# Shaping a nanobody against the molybdopterin synthase sulfur carrier subunit

The starting design is a nanobody that lays its framework and CDR loops across the strands and loops of a bacterial molybdopterin synthase sulfur carrier subunit.

Target sequence: MRVNVHFYGFVRDVVDTSRIAIETSQDISVRELLDLASKRFGEALRERLLSGSGELQANVRVFVGEDETASLETPISDGQNGSTEVKVFVLSATAGG

Starting nanobody: QVQLQESGGGSVQPGGSLTLSCAASGYTYRIIFTGWFRQAPGKENEGVAAINIINNDPTYADSVKGRFTISRDNAKDTVYLRMNSLKPEDTAIYYCASIGKNRKTGKVRPYWGQGTQVTVSS

The predicted pose of the binder on its target:
Amino acid sequence: MRVNVHFYGFVRDVVDTSRIAIETSQDISVRELLDLASKRFGEALRERLLSGSGELQANVRVFVGEDETASLETPISDGQNGSTEVKVFVLSATAGG
Amino acid sequence: QVQLQESGGGSVQPGGSLTLSCAASGYTYRIIFTGWFRQAPGKENEGVAAINIINNDPTYADSVKGRFTISRDNAKDTVYLRMNSLKPEDTAIYYCASIGKNRKTGKVRPYWGQGTQVTVSS
Repeated sequence: MRVNVHFYGFVRDVVDTSRIAIETSQDISVRELLDLASKRFGEALRERLLSGSGELQANVRVFVGEDETASLETPISDGQNGSTEVKVFVLSATAGG
Repeated sequence: QVQLQESGGGSVQPGGSLTLSCAASGYTYRIIFTGWFRQAPGKENEGVAAINIINNDPTYADSVKGRFTISRDNAKDTVYLRMNSLKPEDTAIYYCASIGKNRKTGKVRPYWGQGTQVTVSS
């Protein structure tokens, strides 16, 4: 399965590209996808996207295909021939503000 | 379906000013967030300024703080980006994007405009 992740907004200081592809042999959740992206770009990305309790930061929104995800545990799966598009918006420059 | 139209781009000399507009039309959605993003040739997309429509709370990239102001006309579905003290490094295509909630279904989706060019050079 191939997931294309697009980063928008106030995230350029923690990611070096606006788009990555993540390939996996099995279905993964939105949480697992964000964990994989954080392994690529480092703990600073994780801290930008997730709170200390593991929830999305209030200024972060994630869309799977056309729609905002209902939870981080939502499976991202099209086990057939498609790739899936995920958009991650970071909607403010700082969480501490 | 929501359509976003940017306007107000153009060419100015360093130190000049421009105001961009992002007008939303043709929709049954409630806009909850609007932001301005830019992409210079050969560079990645970056956030410039954004406003939470629900609480009218703006935010800015460090590179534009003090020079750019995002605002919204409460009576219109239009968001503005006033850009002052423009520098050559502000040259880019500027896109507006909005996050809207469908009033009937409750689904939340992002929407983009087609972009407007801003060029800062002598």

Numbering runs sequentially along each chain, not by an antibody scheme. All structures and effects here come from comparing computed models, not from measurement.

Binder F37 and W112 lie against target Y8, while binder A50, T59 and A61 surround target F10. Binder F33, I99, V108 and P110 cover a hydrophobic patch formed by target F63, F89 and L91. Beside it, binder K107 and R109 face the target's acidic loop, E66 to E68.

Each mutant is compared with the parent sequence, meaning the best design so far.

## The hydrophobic face and the acidic loop

Q: Should I32L with A50G be avoided?

A: No, it boosts predicted binding, and this mutant becomes the parent sequence. Binder L32 only grazes target R61, as isoleucine does, and G50 gives up most of alanine's contact with target F10. Binder E44 and E46 also lose their packing against target R12. These contacts do not explain the gain.

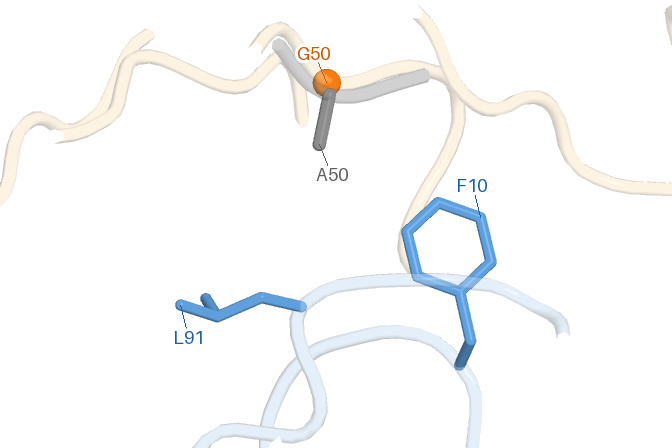
A50G is shown beside target F10 and L91, with the old side chain gray, the new one orange and target residues blue. Dashes in these pictures mark polar contacts in a single prediction; only those that persist from model to model count as bonds in the text.

Q: Is K107M with V108K tolerated without loss of predicted affinity?

A: No, modelled affinity falls steeply. Binder M107 still touches target D67 but cannot keep the salt bridge. Binder K108 gains a salt bridge to target E68, but loses valine's backbone hydrogen bond to that residue and its contact with target F63. Its positive charge also sits near target R61, which may repel it.

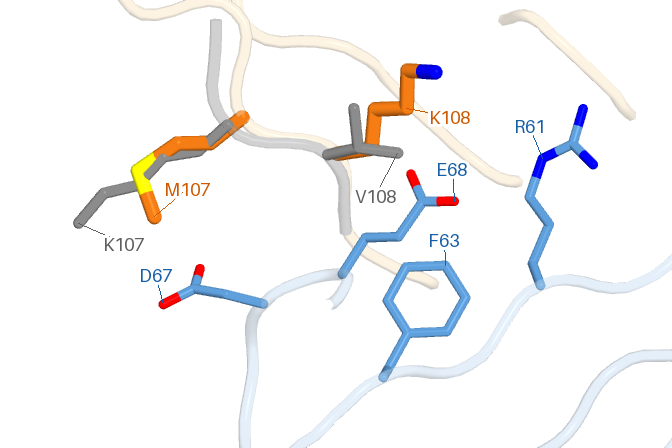
V108K and K107M appear with target R61, F63, D67 and E68.

Q: What happens to binding when the nanobody carries F33W, D57E and R103V?

A: Binding is predicted to improve, and all three mutations join the parent sequence. Binder W33 keeps phenylalanine's contact with target L91 and adds a hydrogen bond to its backbone, which the indole NH makes possible. Binder positions 57 and 103 have no stable contact before or after, so tryptophan is a plausible contributor, though its effect is not isolated.

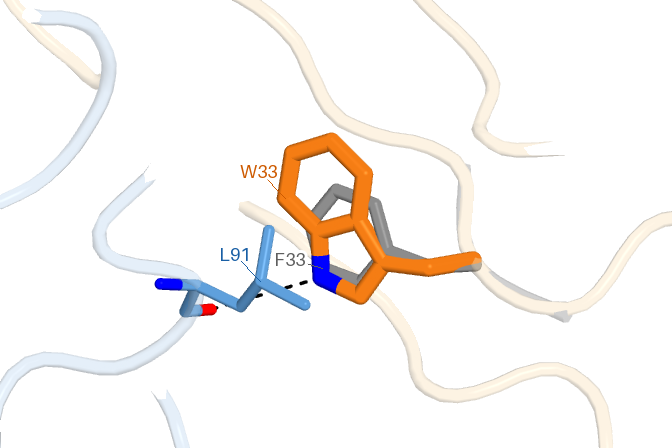
F33W is shown beside target L91.

Q: Would swapping the parent sequence for the V108T, R109K mutant improve our hit?

A: No, it is a predicted setback. Binder T108 still meets target F63 and E68, but the backbone hydrogen bond to E68 disappears. Binder K109 pairs only with target D67, whereas arginine's broader charged group reaches target E66 too.

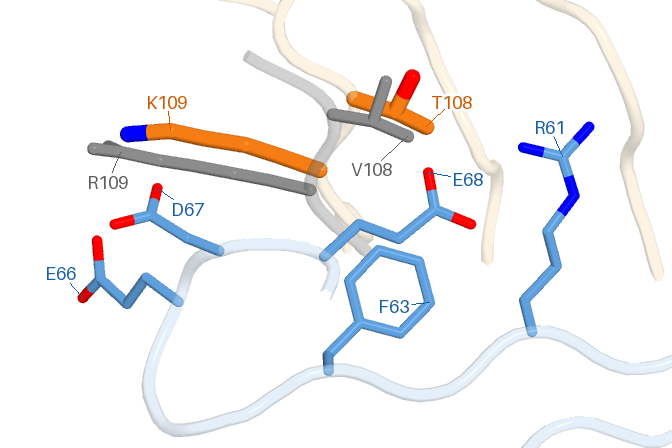
V108T and R109K appear with target F63, E66, D67 and E68.

Q: Should the combination of K107L, V108A and R109S be avoided?

A: Yes, computed binding drops sharply. Binder L107 merely touches target D67, and binder S109 offers hydrogen bonds to target E66 and D67, so both positions lose their salt bridges. Binder A108 keeps the backbone bond to target E68 but no longer reaches target F63. Neutral contacts seem a poor exchange for charge pairing and hydrophobic cover.

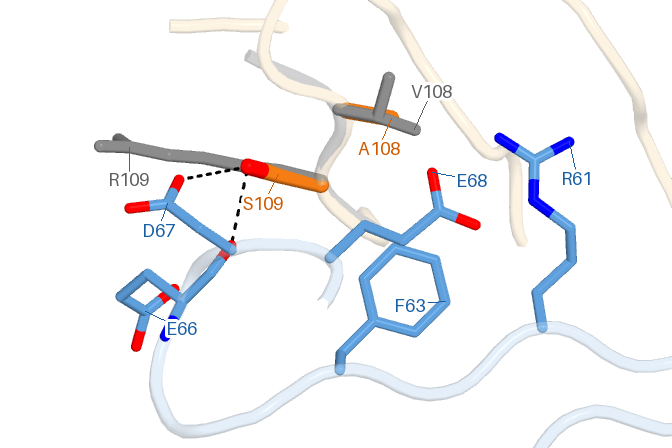
V108A and R109S appear with target F63, E66, D67 and E68.

## Around target L91 and F10

Q: Are W33M, G50A and K107F tolerated together?

A: No, much of the predicted affinity is lost. Binder M33 touches target L91 without tryptophan's hydrogen bond, and binder F107 abandons the salt bridge to target D67. Binder A50 regains contact with target F10, while binder F37 and R109 lose packing against target F89 and D67, respectively. The missing polar links may matter most.

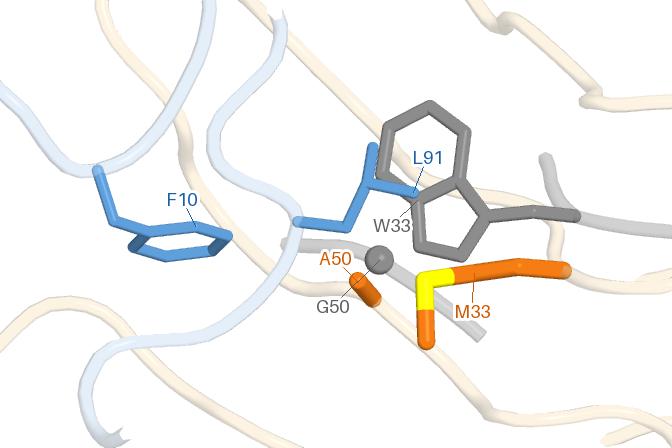
W33M and G50A are shown with target F10 and L91.

Q: What happens to binding with W33P and V108T?

A: It is expected to deteriorate badly. The model finds no reliable placement for this mutant, so its contacts cannot be read. Proline lacks the indole that binder W33 offers target L91 and may distort CDR1, while threonine puts a polar group where binder V108 meets target F63.

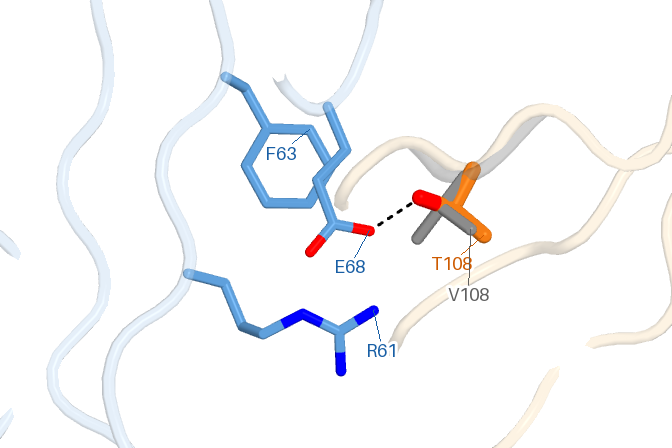
V108T is shown with target R61, F63 and E68.

Q: Would moving to the W33Y, T59S mutant improve our hit?

A: No, modelled binding weakens. Binder Y33 preserves both the contact with target L91 and the hydrogen bond to its backbone. Binder S59 stays against target F10 and S92 but loses target A93. Either the smaller ring or the missing methyl group could loosen the fit.

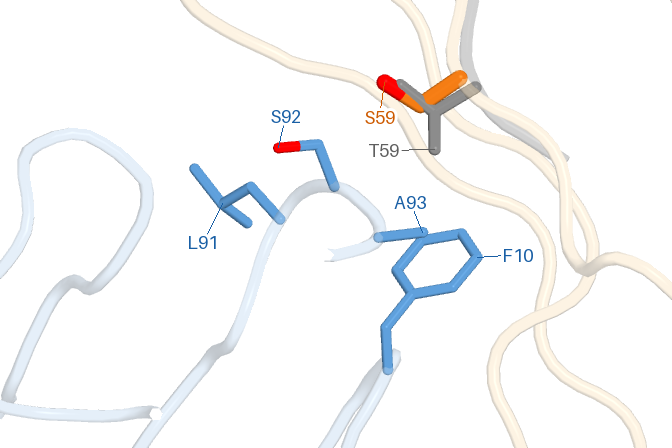
T59S appears with target F10, L91, S92 and A93.

Q: Should L32Y with G50H be avoided?

A: Yes, predicted binding is far weaker. Binder Y32 remains peripheral, brushing target L91 as well as R61. Binder H50 presses against target G9, whereas glycine only skims target F10. The nanobody shifts: its W33 picks up target G9 and F89 as its F37 loses them, and its E44 leaves target R12. Histidine may be too bulky for the original pose.

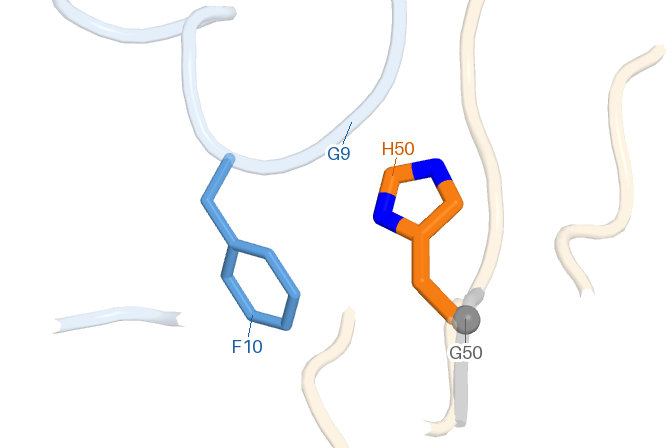
G50H is shown near target G9 and F10, with the old binder laid onto the new pose.

Q: Can the nanobody take L32V, G50Q and V108S without losing predicted affinity?

A: No, the computed loss is large. Binder V32 loses the faint contact with target R61. Binder Q50 reaches target F10, L91 and S92, yet binder W33 loses its hydrogen bond to L91, possibly through crowding. Binder S108 hydrogen-bonds to target E68, but lacks valine's backbone pairing there and its contact with target F63.

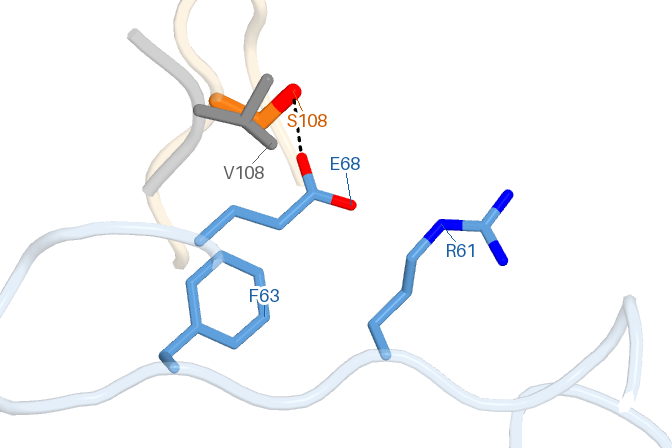
V108S appears with target R61, F63 and E68.

## The target's F63 and F89 strands and neighbouring loops

Q: What happens to binding when the nanobody carries T59S and P110N?

A: Predicted binding stays about level, and the parent sequence is kept. Binder S59 again loses target A93, and binder F37 loses target G9. Binder N110 retains proline's contacts with target F63 and F89 and adds a hydrogen bond to target K87. Both mutations may be harmless, or their effects may cancel.

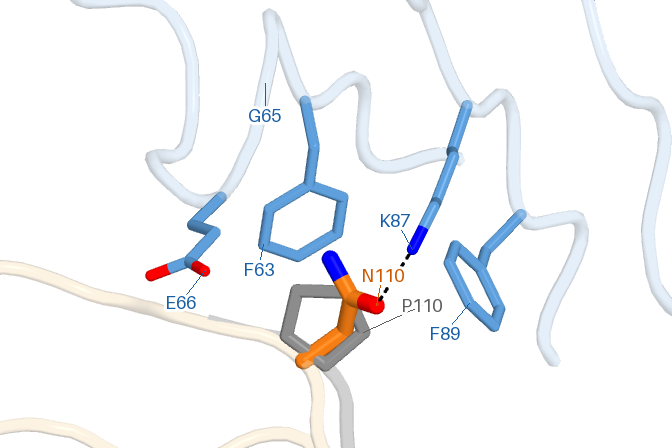
P110N is shown with target F63, K87 and F89.

Q: Would the L32D, W33M, T59H mutant improve on the parent sequence?

A: No, it is a major predicted setback, with a pose too uncertain to supply contacts. Methionine cannot reproduce binder W33's hydrogen bond to target L91, and histidine may crowd the spot where binder T59 meets target F10, S92 and A93. The effect of aspartate near target R61 is unclear.

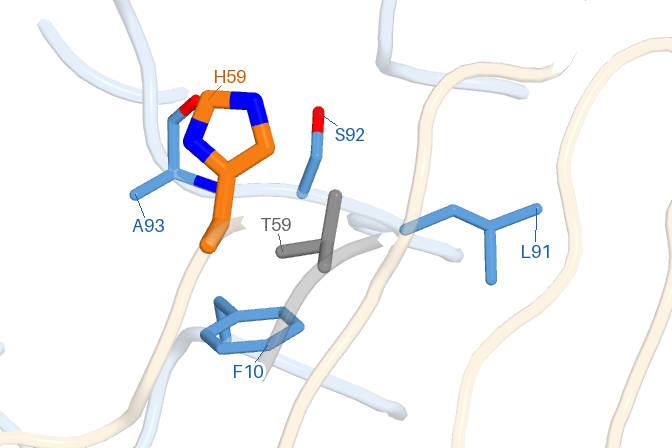
T59H appears with target F10, L91, S92 and A93.

Q: Should R109K with P110A be avoided?

A: Yes, modelled binding drops. Binder K109 keeps the salt bridges to target E66 and D67, and binder A110 still touches target F63 and F89. Arginine's close packing against the acidic pair is gone, however, and losing proline's rigidity could also cost something.

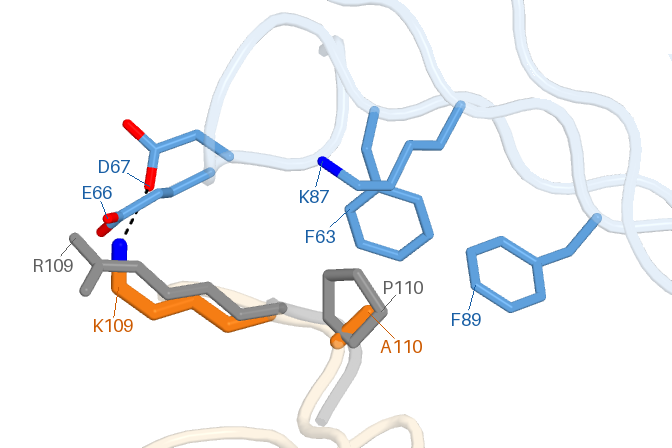
R109K and P110A appear with target F63, E66, D67 and F89.

Q: Is T59D with I99R tolerated?

A: No, predicted affinity falls a long way. Binder D59 hydrogen-bonds to the backbone of target A93 but loses target F10. Binder R99 gains a salt bridge to target E68, yet gives up isoleucine's contact with target F89 and brings like charge close to target R61. Both sites seem better suited to uncharged side chains.

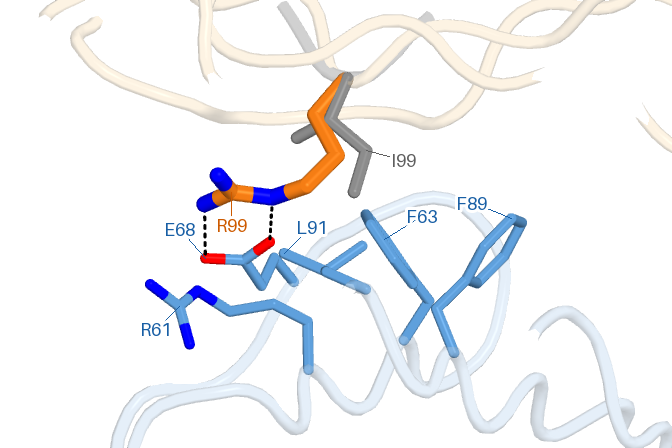
I99R is shown with target R61, F63, E68, F89 and L91.

Q: What happens to binding with I99Y, V108K and P110L?

A: It deteriorates greatly in the model. Binder Y99 hydrogen-bonds to target R61 and E68 but leaves target F89 and L91. Binder K108 keeps the backbone bond to target E68 while losing target F63, and binder L110 retains proline's partners. Elsewhere, binder W33 gains target F89 and binder F37 loses target Y8. The new polar bonds apparently cannot offset the disturbed hydrophobic fit.

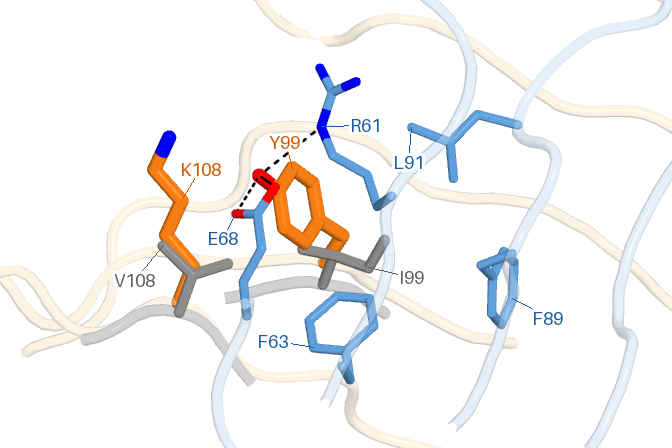
I99Y and V108K appear with target R61, F63, E68, F89 and L91.

## The outskirts of CDR2 and CDR3

Q: Would swapping the parent sequence for the I54E, G100R mutant improve our hit?

A: Yes, it is a predicted improvement, and both mutations are kept. Neither binder position holds a stable contact with the target before or after, so direct contacts leave the gain unexplained.

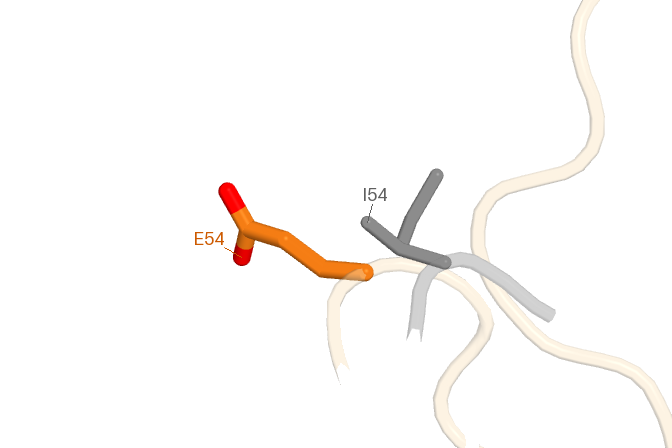
I54E is shown with no target residue near enough to draw.

## The whole interface

The best design carries I32L, F33W, A50G, I54E, D57E, G100R and R103V. Its modelled interface is confident, and it is predicted to bind far better than the starting nanobody.

Final sequence: QVQLQESGGGSVQPGGSLTLSCAASGYTYRILWTGWFRQAPGKENEGVAGINIENNEPTYADSVKGRFTISRDNAKDTVYLRMNSLKPEDTAIYYCASIRKNVKTGKVRPYWGQGTQVTVSS

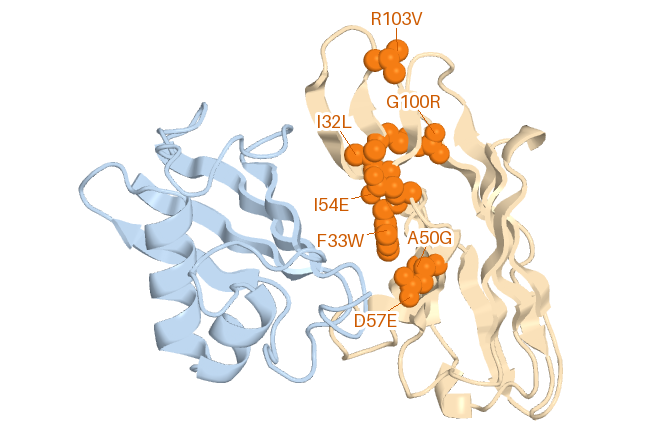
The final complex shows the target in pale blue and the binder in pale orange, with side chains that differ from the start as orange spheres.

Because every mutant combines mutations, preferences at single positions are inferences. Over target F63, F89 and L91, the predictions favor compact hydrophobic side chains, binder I99 and P110, alongside W33, which also hydrogen-bonds to the target backbone. Asparagine appears tolerable at binder position 110. At the acidic loop they favor positive binder K107 and R109, flanking a V108 whose backbone pairs with target E68.

Near target F10 they favor a tiny residue at binder position 50, preferably glycine, and threonine at 59. Binder F37, E44, N45, G47, A61 and W112 supply framework contacts, though no substitutions test them.

The predictions argue against bulk at binder position 50, positive charge at 99 or 108 beside target R61, neutral replacements at 107 and 109, and giving up the hydrogen-bonding aromatic ring at 33.